The target was a bacterial toxin of the death-on-curing family, from a type II toxin-antitoxin system. Its binding site was a patch of helices and adjoining loops, and the binder was a nanobody (VHH).

Target sequence: MRLIYFTSDYAIKIHDKIIEISGGREGIKDFGNIDSPLHHIQNDDYYPTFEEKLTHLIFSFNKFHAFNDGNKRTSIAMGAFFLEVNGLEPEFDY

Starting nanobody: EVQLLESGGGEVQPGGSLRLSCAASGFTVSDYYMSWYRQAPGKQREWVSVILPSGRTYYAESVKGRFTISRDNAKNTLYLQMSSLRAEDTAVYYCAKHVGIDDRGPDDYWGQGTLVTVKP

Computed backbone of the complex, before any changes:
């Protein structure tokens, strides 16, 4: 199984766009909290399924405070884009 | 073998400047996301700055406008120019090579650190 994964630079661009559109404080709080989960989900020994990778991606960006603001909004957007770039449709239960 | 050797730390007065260096071997600095971190006694390690392969830089809010990350590709060396130093900047400073999965596991590579002391 070959998936398309985000770079840390792309994650920062997503975050910065979210802050631009919807407000909040700009900036990175801890770059390692961006980079680490993006690389960890590529390890199939720990995250063998797409769903496990997606769950960890969303969880990590929501909980580890990589940014000064917009972490929850960024986590949701990144999850949706991760689905989209791999040819899957997001399902949101509002 | 990946090695990172920090230098340039020392004692300075408030408002002073220092330039830290991180000599890298075993990889090409410009191919990786490279960071500075710092750790004050009794505190958690704190991210300071990153430079990307593209040359783009990002900074923690606490150092923005006072610190500049850079690299010299010919010397394979990462730098941190620190100015307007404050007592709160007193810490051991570490350089780090990111993209941790490419070397076996998730861990980044770290140097041994260089001490910066800003005296009151």
């Amino acid at each position: 199984m070959r998936l398309i994964y985000f770079t840390s630079d792309y994650a920062i661009k997503i975050h910065d766009k979210i802050i631009e559109i919807s407000g909040g404080r700009e900036g990175i709080k801890d770059f390692g909290n961006i980079d680490s989960p993006l690389h960890h989900i590529q390890n199939d020994d720990y995250y063998p399924t797409f769903e496990e990778k997606l769950t960890h991606l969303i969880f990590s960006f929501n909980k580890f405070h990589a940014f000064n603001d917009g972490n929850k909004r960024t986590s949701i957007a990144m999850g949706a884009f991760f689905l989209e770039v791999n040819g899957l449709e997001p399902e949101f239960d509002y | 073998e990946v090695q990172l050797l920090e230098s340039g730390g020392g004692e300075v007065q408030p408002g002073g400047s220092l330039r830290l260096s991180c000599a890298a071997s075993g990889f090409t600095v410009s191919d990786y996301y490279m960071s500075w971190y710092r750790q004050a006694p009794g505190k958690q390690r704190e991210w300071v700055s990153v430079i990307l392969p593209s040359g783009r830089t990002y900074y923690a809010e606490s150092v923005k406008g006072r610190f500049t990350i850079s690299r010299d590709n010919a010397k394979n060396t990462l730098y941190l120019q620190m100015s307007s130093l404050r007592a709160e900047d007193t810490a051991v400073y570490y350089c780090a090579k990111h993209v941790g999965i490419d070397d076996r596991g998730p861990d980044d590579y770290w140097g041994q650190g260089t001490l910066v002391t800003v005296k009151p």

The site included target Ser8, Asp9 and Ile12, a loop around Ile28, and helical residues such as Phe31, Gly32, Asp35, Ser36, His39 and His40. All structures and binding effects here were computed, not measured. Every swap was in the nanobody, numbered sequentially, and each variant was built on and compared with the incumbent, the best design so far.

## Variant 1

The first variant combined valine 50 to phenylalanine in CDR2 with isoleucine 101 to serine in CDR3. Val50 had rested against target Phe31, and Ile101 against target Gln42. The pair was predicted to strongly disfavor binding. No reliable pose emerged; the larger ring may have crowded Phe31, but the swaps were not separated.

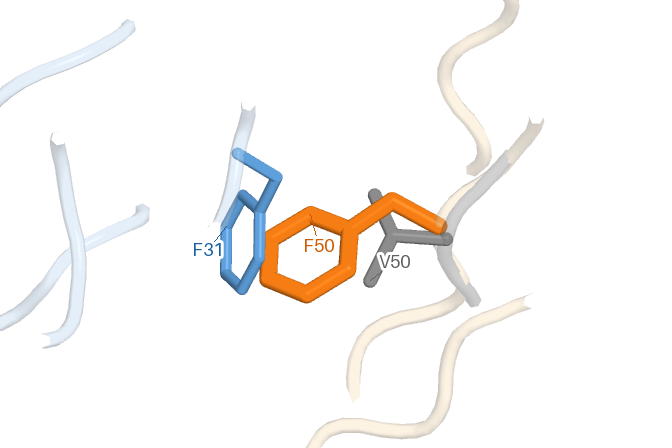
Valine 50 to phenylalanine is overlaid on the incumbent's pose beside target Phe31, with the old side chain gray, the new one orange and target residues blue. The close-ups each come from a single predicted structure, whose polar contacts are dashed; the text counts only contacts that most of the models share.

## Variant 2

Tyrosine 33 to lysine in CDR1 came with valine 50 to tryptophan. Both original residues had touched target Phe31, and Tyr33 also met target Ser8. This variant was expected to bind far more weakly than the incumbent. It could not be placed confidently, perhaps because added charge and bulk disrupted the nonpolar surroundings of Phe31.

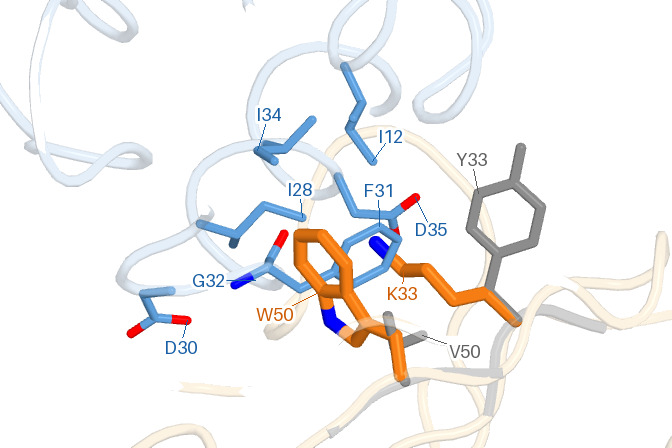
Tyrosine 33 to lysine and valine 50 to tryptophan are overlaid on the incumbent's pose near target Ile28, Phe31 and Asp35.

## Variant 3

The swap was arginine 56 to lysine in CDR2. Arg56 had formed a salt bridge with target Asp9 while sitting near the like charge of target Lys13. The modelled interface was about as good as the incumbent's, and arginine stayed. Lysine reproduced both the attraction and the repulsion, which probably explained the tie.

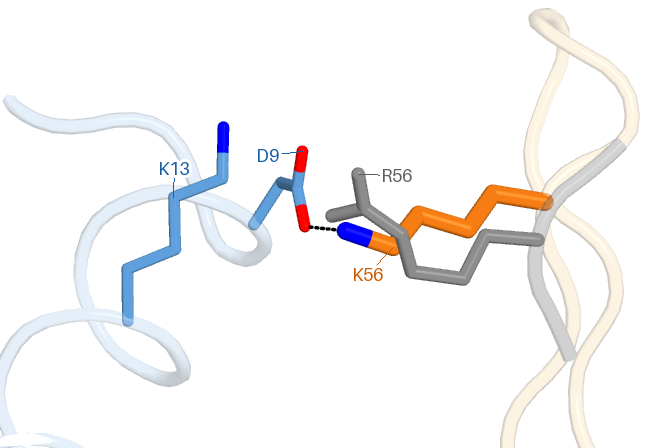
Arginine 56 to lysine is shown with target Asp9 and Lys13.

## Variant 4

Glycine 100 to arginine changed a CDR3 residue with no consistent target contact. Predicted affinity turned out essentially unchanged, so the swap was not kept. Arg100 hydrogen-bonded to target His39 through the backbone, suggesting that the long side chain itself added little.

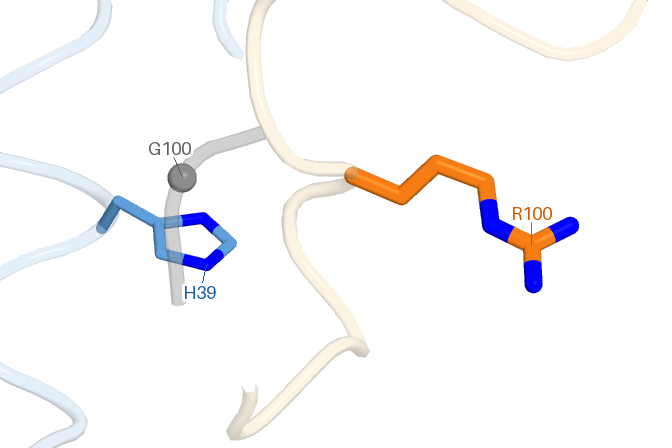
Glycine 100 to arginine is shown near target His39, with the old binder overlaid on the new pose.

## Variant 5

Tyrosine 58 to alanine removed a CDR2 ring that had lain against target Ile12 and Ile28. As far as predicted binding went, this was neutral, and the incumbent stayed. Ala58 only grazed Ile28, and the contacts did not explain why the lost packing cost so little.

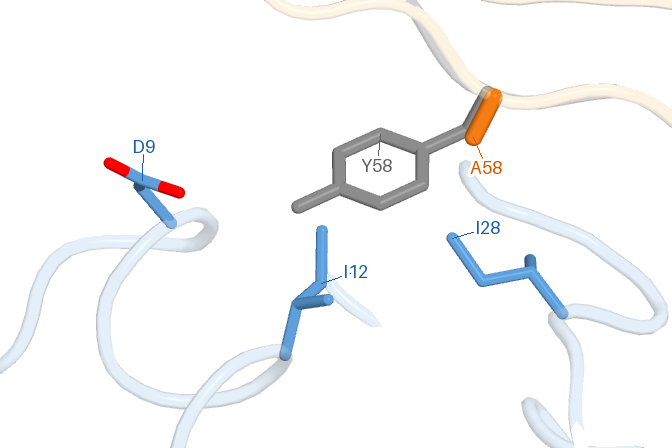
Tyrosine 58 to alanine is shown with target Asp9, Ile12 and Ile28.

## Variant 6

Leucine 52 to aspartate in CDR2 was paired with valine 99 to lysine in CDR3. Leu52 had leaned on target Asp9, and Val99 on target His39. Together the swaps were predicted to favor binding, and this became the incumbent.

The new contacts did not explain the gain: Asp52 put a negative charge near Asp9, while Lys99 only brushed target Asp35 and His39. Longer-range attraction between Lys99 and Asp35 may have helped. In this design, binder Tyr58 also hydrogen-bonded to Asp9, and binder Tyr33 to its backbone.

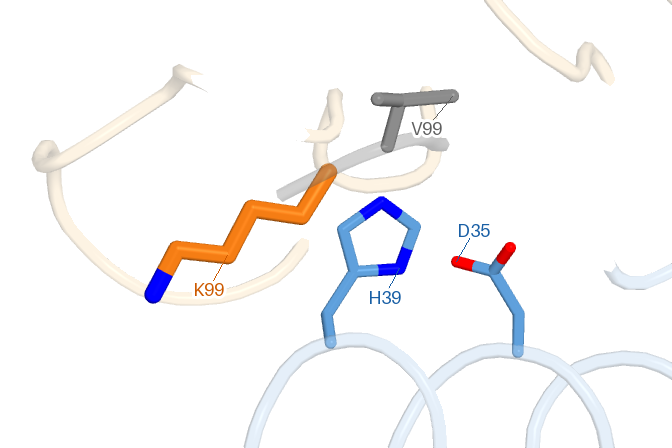
Valine 99 to lysine is shown with target Asp35 and His39.

## Variant 7

Serine 35 to valine in CDR1 accompanied lysine 99 to glutamine. Binder Ser35 had lightly touched target Phe31, and Lys99 had skimmed target Asp35 and His39. Much weaker binding than the incumbent's was expected. Without a dependable pose, crowding near Phe31 and loss of the positive charge both remained possible causes.

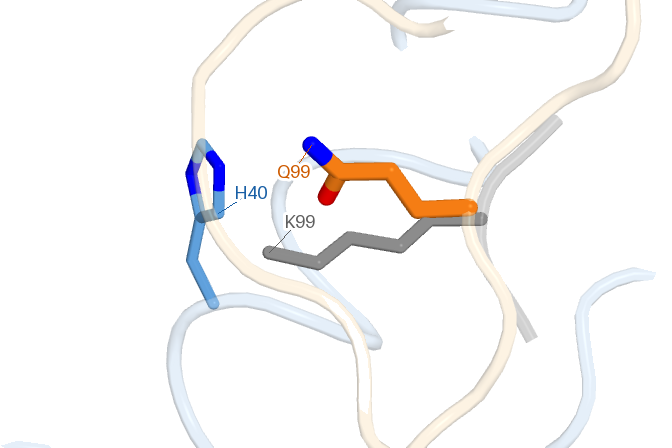
Lysine 99 to glutamine is overlaid on the incumbent's pose near target His40.

## Variant 8

Next came tyrosine 33 to tryptophan with valine 50 to alanine. Tyr33 had contacted target Ser8 and Phe31 and bonded to the Asp9 backbone, while Val50 also met Phe31. The computed interface was worse than the incumbent's. Trp33 spread across target Ser8, Asp9, Ile12 and Phe31 without the hydrogen bond, and Ala50 lost steady contact. The broader ring apparently could not offset those losses.

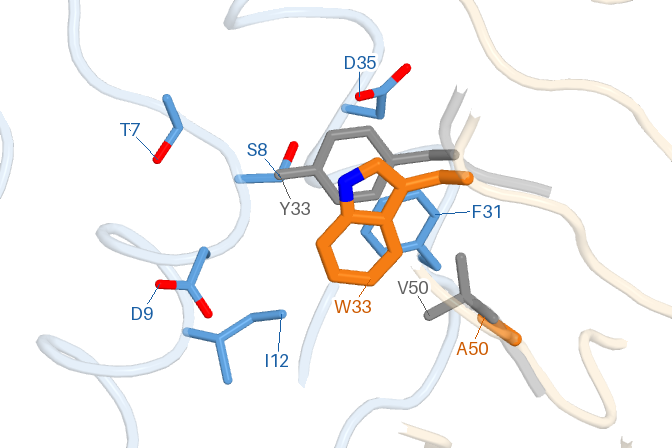
Tyrosine 33 to tryptophan and valine 50 to alanine are shown with target Ser8, Asp9, Ile12 and Phe31.

## Variant 9

Lysine 99 to valine was combined with isoleucine 101 to glycine. Both old side chains had made only glancing contacts, Lys99 with target Asp35 and His39, and Ile101 with target His39 and Gln42. Predicted affinity came out lower, with no trustworthy pose. The missing charge or a more flexible CDR3 could have been responsible.

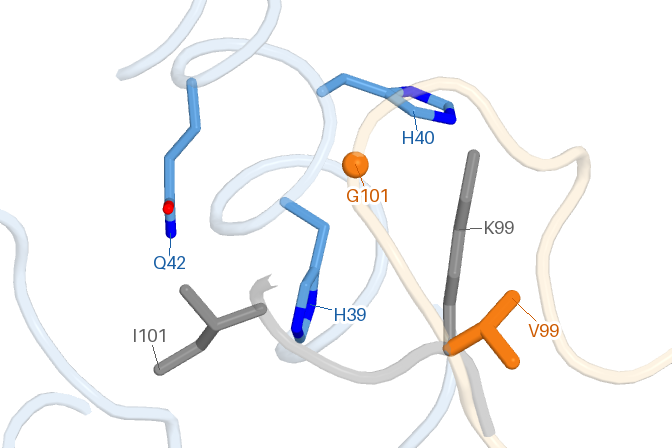
Lysine 99 to valine and isoleucine 101 to glycine are overlaid on the incumbent's pose near target His39, His40 and Gln42.

## Variant 10

This variant carried tyrosine 58 to methionine and, in CDR3, histidine 98 to isoleucine. Tyr58 had bonded to target Asp9 and covered Ile12 and Ile28, while His98 sat against target Phe31. For modelled binding, the pair was highly detrimental, and the pose was uncertain. Since alanine had been tolerated at 58, losing the His98 ring seemed the likelier cause, although that earlier test preceded Tyr58's hydrogen bond.

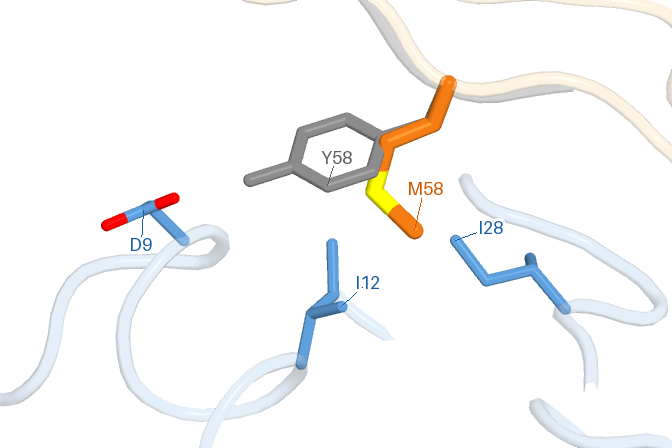
Tyrosine 58 to methionine is overlaid on the incumbent's pose near target Asp9, Ile12 and Ile28.

## Variant 11

Both swaps lay in CDR1: tyrosine 33 to phenylalanine and serine 35 to glycine. Tyr33 had engaged target Ser8, Phe31 and the Asp9 backbone, and Ser35 had just reached Phe31. The combination heavily disfavored binding in the prediction, leaving no convincing pose. Each swap removed a hydroxyl, so lost hydrogen bonding was plausible, as was a backbone loosened by glycine.

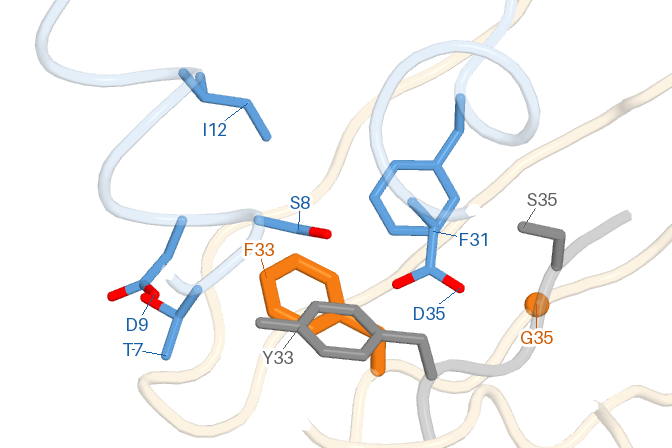
Tyrosine 33 to phenylalanine and serine 35 to glycine are shown with target Ser8, Asp9 and Phe31.

## Variant 12

Tyrosine 33 to leucine was tried with tyrosine 58 to lysine. Both tyrosines had hydrogen-bonded to target Asp9, with Tyr33 lying on target Ser8 and Phe31, and Tyr58 on target Ile12 and Ile28. The variant was predicted to bind far more weakly than the incumbent. No binding geometry was established, possibly because two rings and their bonds disappeared at once.

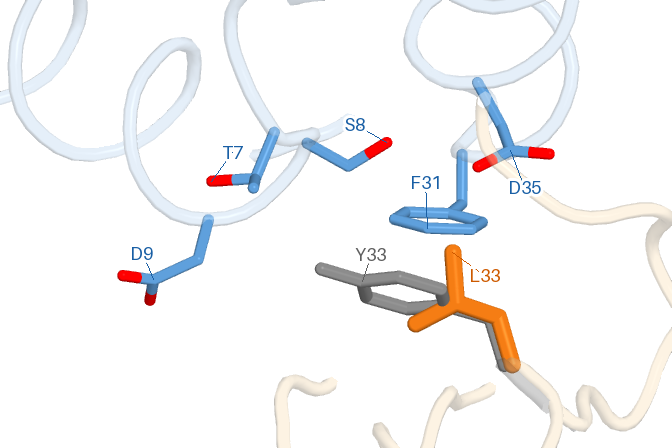
Tyrosine 33 to leucine is overlaid on the incumbent's pose near target Ser8, Asp9 and Phe31.

## Variant 13

Valine 50 to tryptophan was tested alone, replacing a compact contact with target Phe31. The modelled interface was far worse than the incumbent's, with no reliable pose. Here the loss belonged to one swap, and the likely reason was that an indole ring could not fit the space beside Phe31.

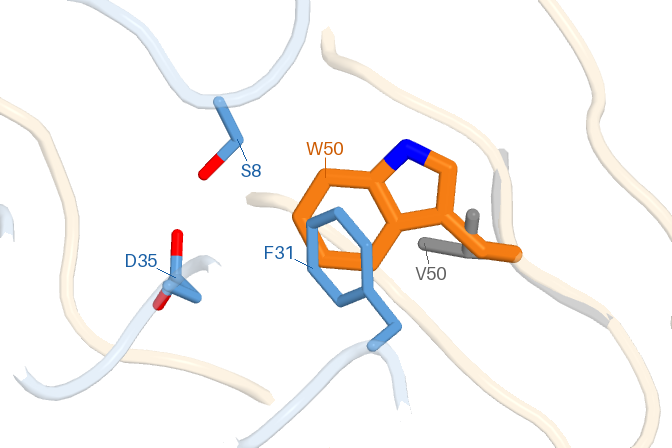
Valine 50 to tryptophan is overlaid on the incumbent's pose near target Ser8, Phe31 and Asp35.

## Variant 14

Aspartate 108 to isoleucine changed a CDR3 residue that had sat near target Asp35, another acid. Predicted affinity turned out much higher, making this the incumbent.

Ile108 merely grazed target Gly32, so relief of charge repulsion was a likelier explanation than new packing. Contacts also appeared elsewhere: binder Tyr33 gained a hydrogen bond to target Asp9, binder Asp107 gained one to target Ser36, and framework Glu61 settled against target Gly27.

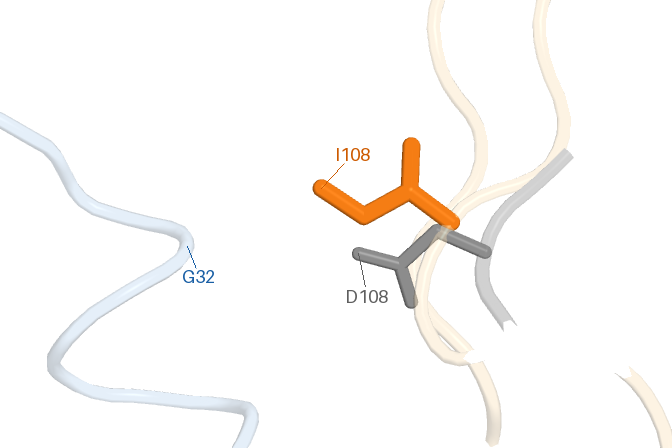
Aspartate 108 to isoleucine is shown with target Gly32.

## Variant 15

Tyrosine 58 to histidine came with aspartate 107 to lysine in CDR3. Tyr58 had bonded to target Asp9 and touched Ile12 and Ile28, while Asp107 had both packed against and hydrogen-bonded to target Ser36 and His40. In terms of computed binding, the pair was severely detrimental.

His58 kept the packing but lost its bond, and Lys107 kept its contacts except the bond to Ser36. Binder Tyr33 also let go of Asp9, and binder Glu61 of target Gly27. A new backbone bond from binder Gly100 to target His39 apparently could not make up for this thinner network.

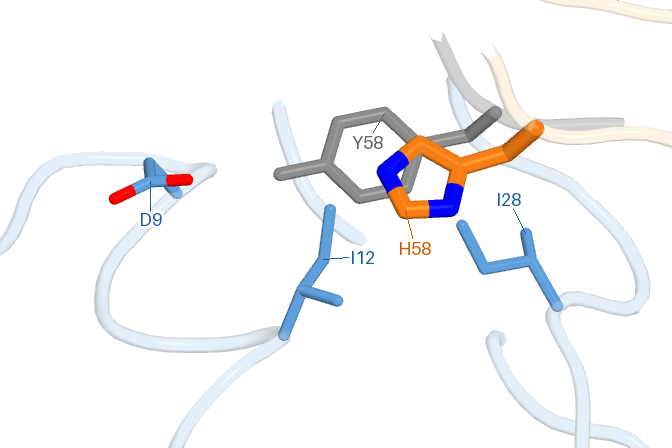
Tyrosine 58 to histidine is shown with target Asp9, Ile12 and Ile28.

## Variant 16

Valine 50 to lysine was paired with isoleucine 108 to tryptophan. Val50 had pressed against target Phe31, and Ile108 had lightly met target Gly32. These swaps were predicted to strongly disfavor binding, and no credible pose resulted. A buried charge beside Phe31 or excess bulk near Gly32 could each have contributed.

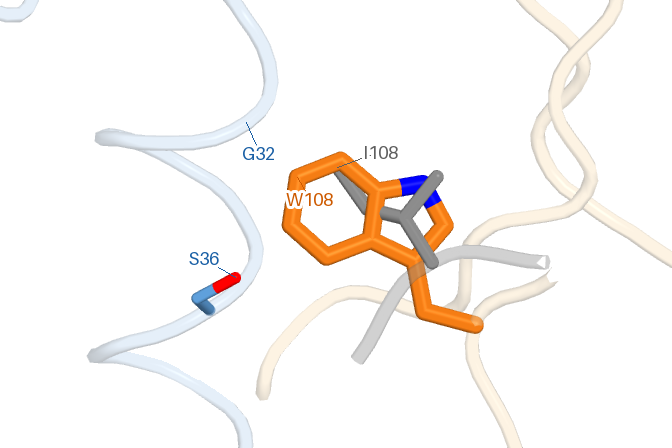
Isoleucine 108 to tryptophan is overlaid on the incumbent's pose near target Gly32 and Ser36.

## Variant 17

Aspartate 52 to asparagine accompanied histidine 98 to phenylalanine. Asp52 had been near the like charge of target Asp9, and His98 had rested on target Phe31. The variant was expected to bind more strongly than the incumbent and replaced it.

Asn52 hydrogen-bonded to Asp9, and Phe98 covered target Phe31, Gly32 and Asp35, although binder Asp107 lost its packing against target Ser36. Both the removal of repulsion and the wider aromatic contact plausibly helped, but neither was tested alone.

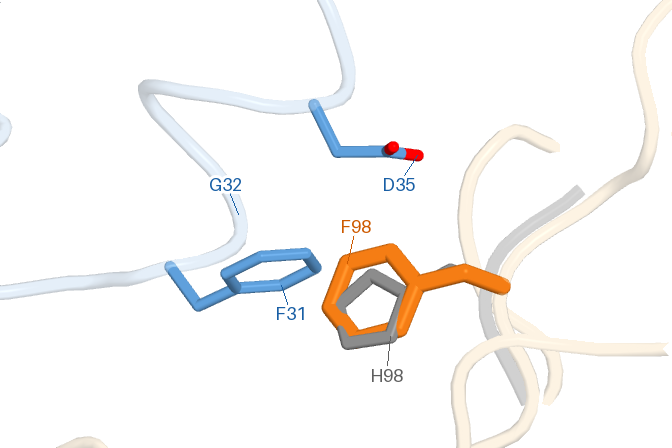
Histidine 98 to phenylalanine is shown with target Phe31, Gly32 and Asp35.

## Variant 18

Lysine 99 to proline was combined with isoleucine 101 to tyrosine. Lys99 had lain against target His39 and made a backbone hydrogen bond to it, while Ile101 had contacted target His39 and Gln42. Computed affinity came out lower, so the incumbent stayed.

Pro99 kept both interactions, but Tyr101 only skimmed its partners. Binder Pro106 gained contact with target His40, while binder Asp107 lost its bonds to target Ser36 and His40, and binder Glu61 left target Gly27. A shifted CDR3 was a plausible cause.

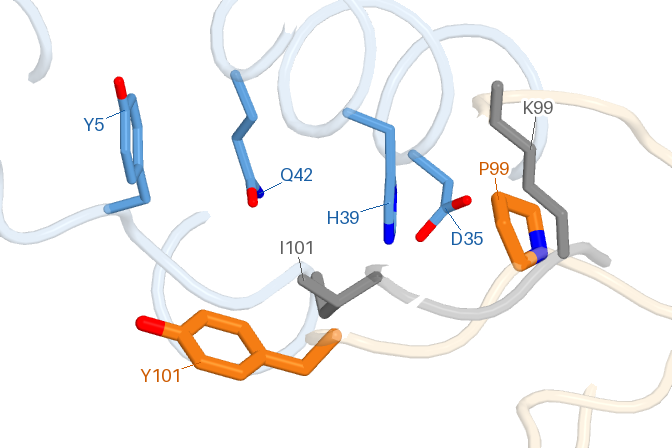
Lysine 99 to proline and isoleucine 101 to tyrosine are shown with target Tyr5, Asp35, His39 and Gln42.

## The resulting design

Variant 17 ranked best overall, with far better predicted binding than the start and a confidently modelled interface. Its net changes were leucine 52 to asparagine, histidine 98 to phenylalanine, valine 99 to lysine and aspartate 108 to isoleucine.

Final nanobody: EVQLLESGGGEVQPGGSLRLSCAASGFTVSDYYMSWYRQAPGKQREWVSVINPSGRTYYAESVKGRFTISRDNAKNTLYLQMSSLRAEDTAVYYCAKFKGIDDRGPDIYWGQGTLVTVKP

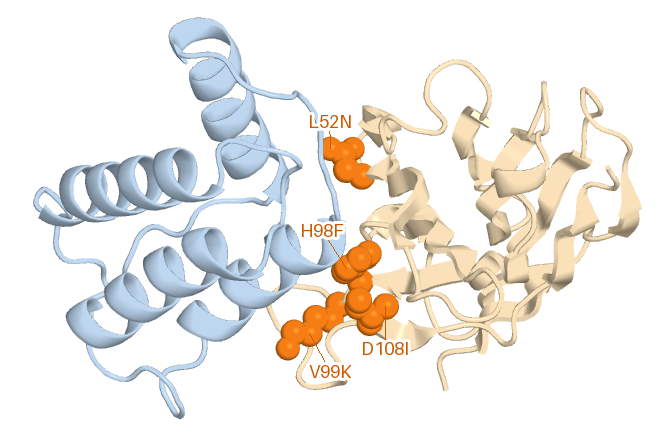
The final complex is shown with the target pale blue, the binder pale orange and side chains that differ from the start as orange spheres.

The predictions favored a snug, largely aromatic enclosure for target Phe31, built from binder Tyr33, Trp47, Val50 and Phe98, with framework Tyr37 bonding to neighboring target Asp30 and Gly32. Position 50 appeared to need a compact hydrophobic residue. Every variant that made it larger, smaller or charged ranked lower, though only tryptophan was tested alone.

Around target Asp9, they favored neutral hydrogen-bond donors: binder Tyr33, Asn52 and Tyr58. All variants replacing Tyr33 lost ground, always alongside a second swap, whereas Tyr58 was dispensable in the starting design.

In CDR3, the favored arrangement had Lys99 and Ile101 against target His39, Asp107 bonding to target Ser36 and His40, Arg104 salt-bridged to target Asp45, and an uncharged Ile108. Binder Tyr37, Trp47 and Arg104 were never varied, so their roles rested on modelled contacts alone. The predictions argued against bulk at 50, disturbing the Asp107 bonds, and an acid at 108 near target Asp35, with a less certain warning about an acid at 52 beside target Asp9.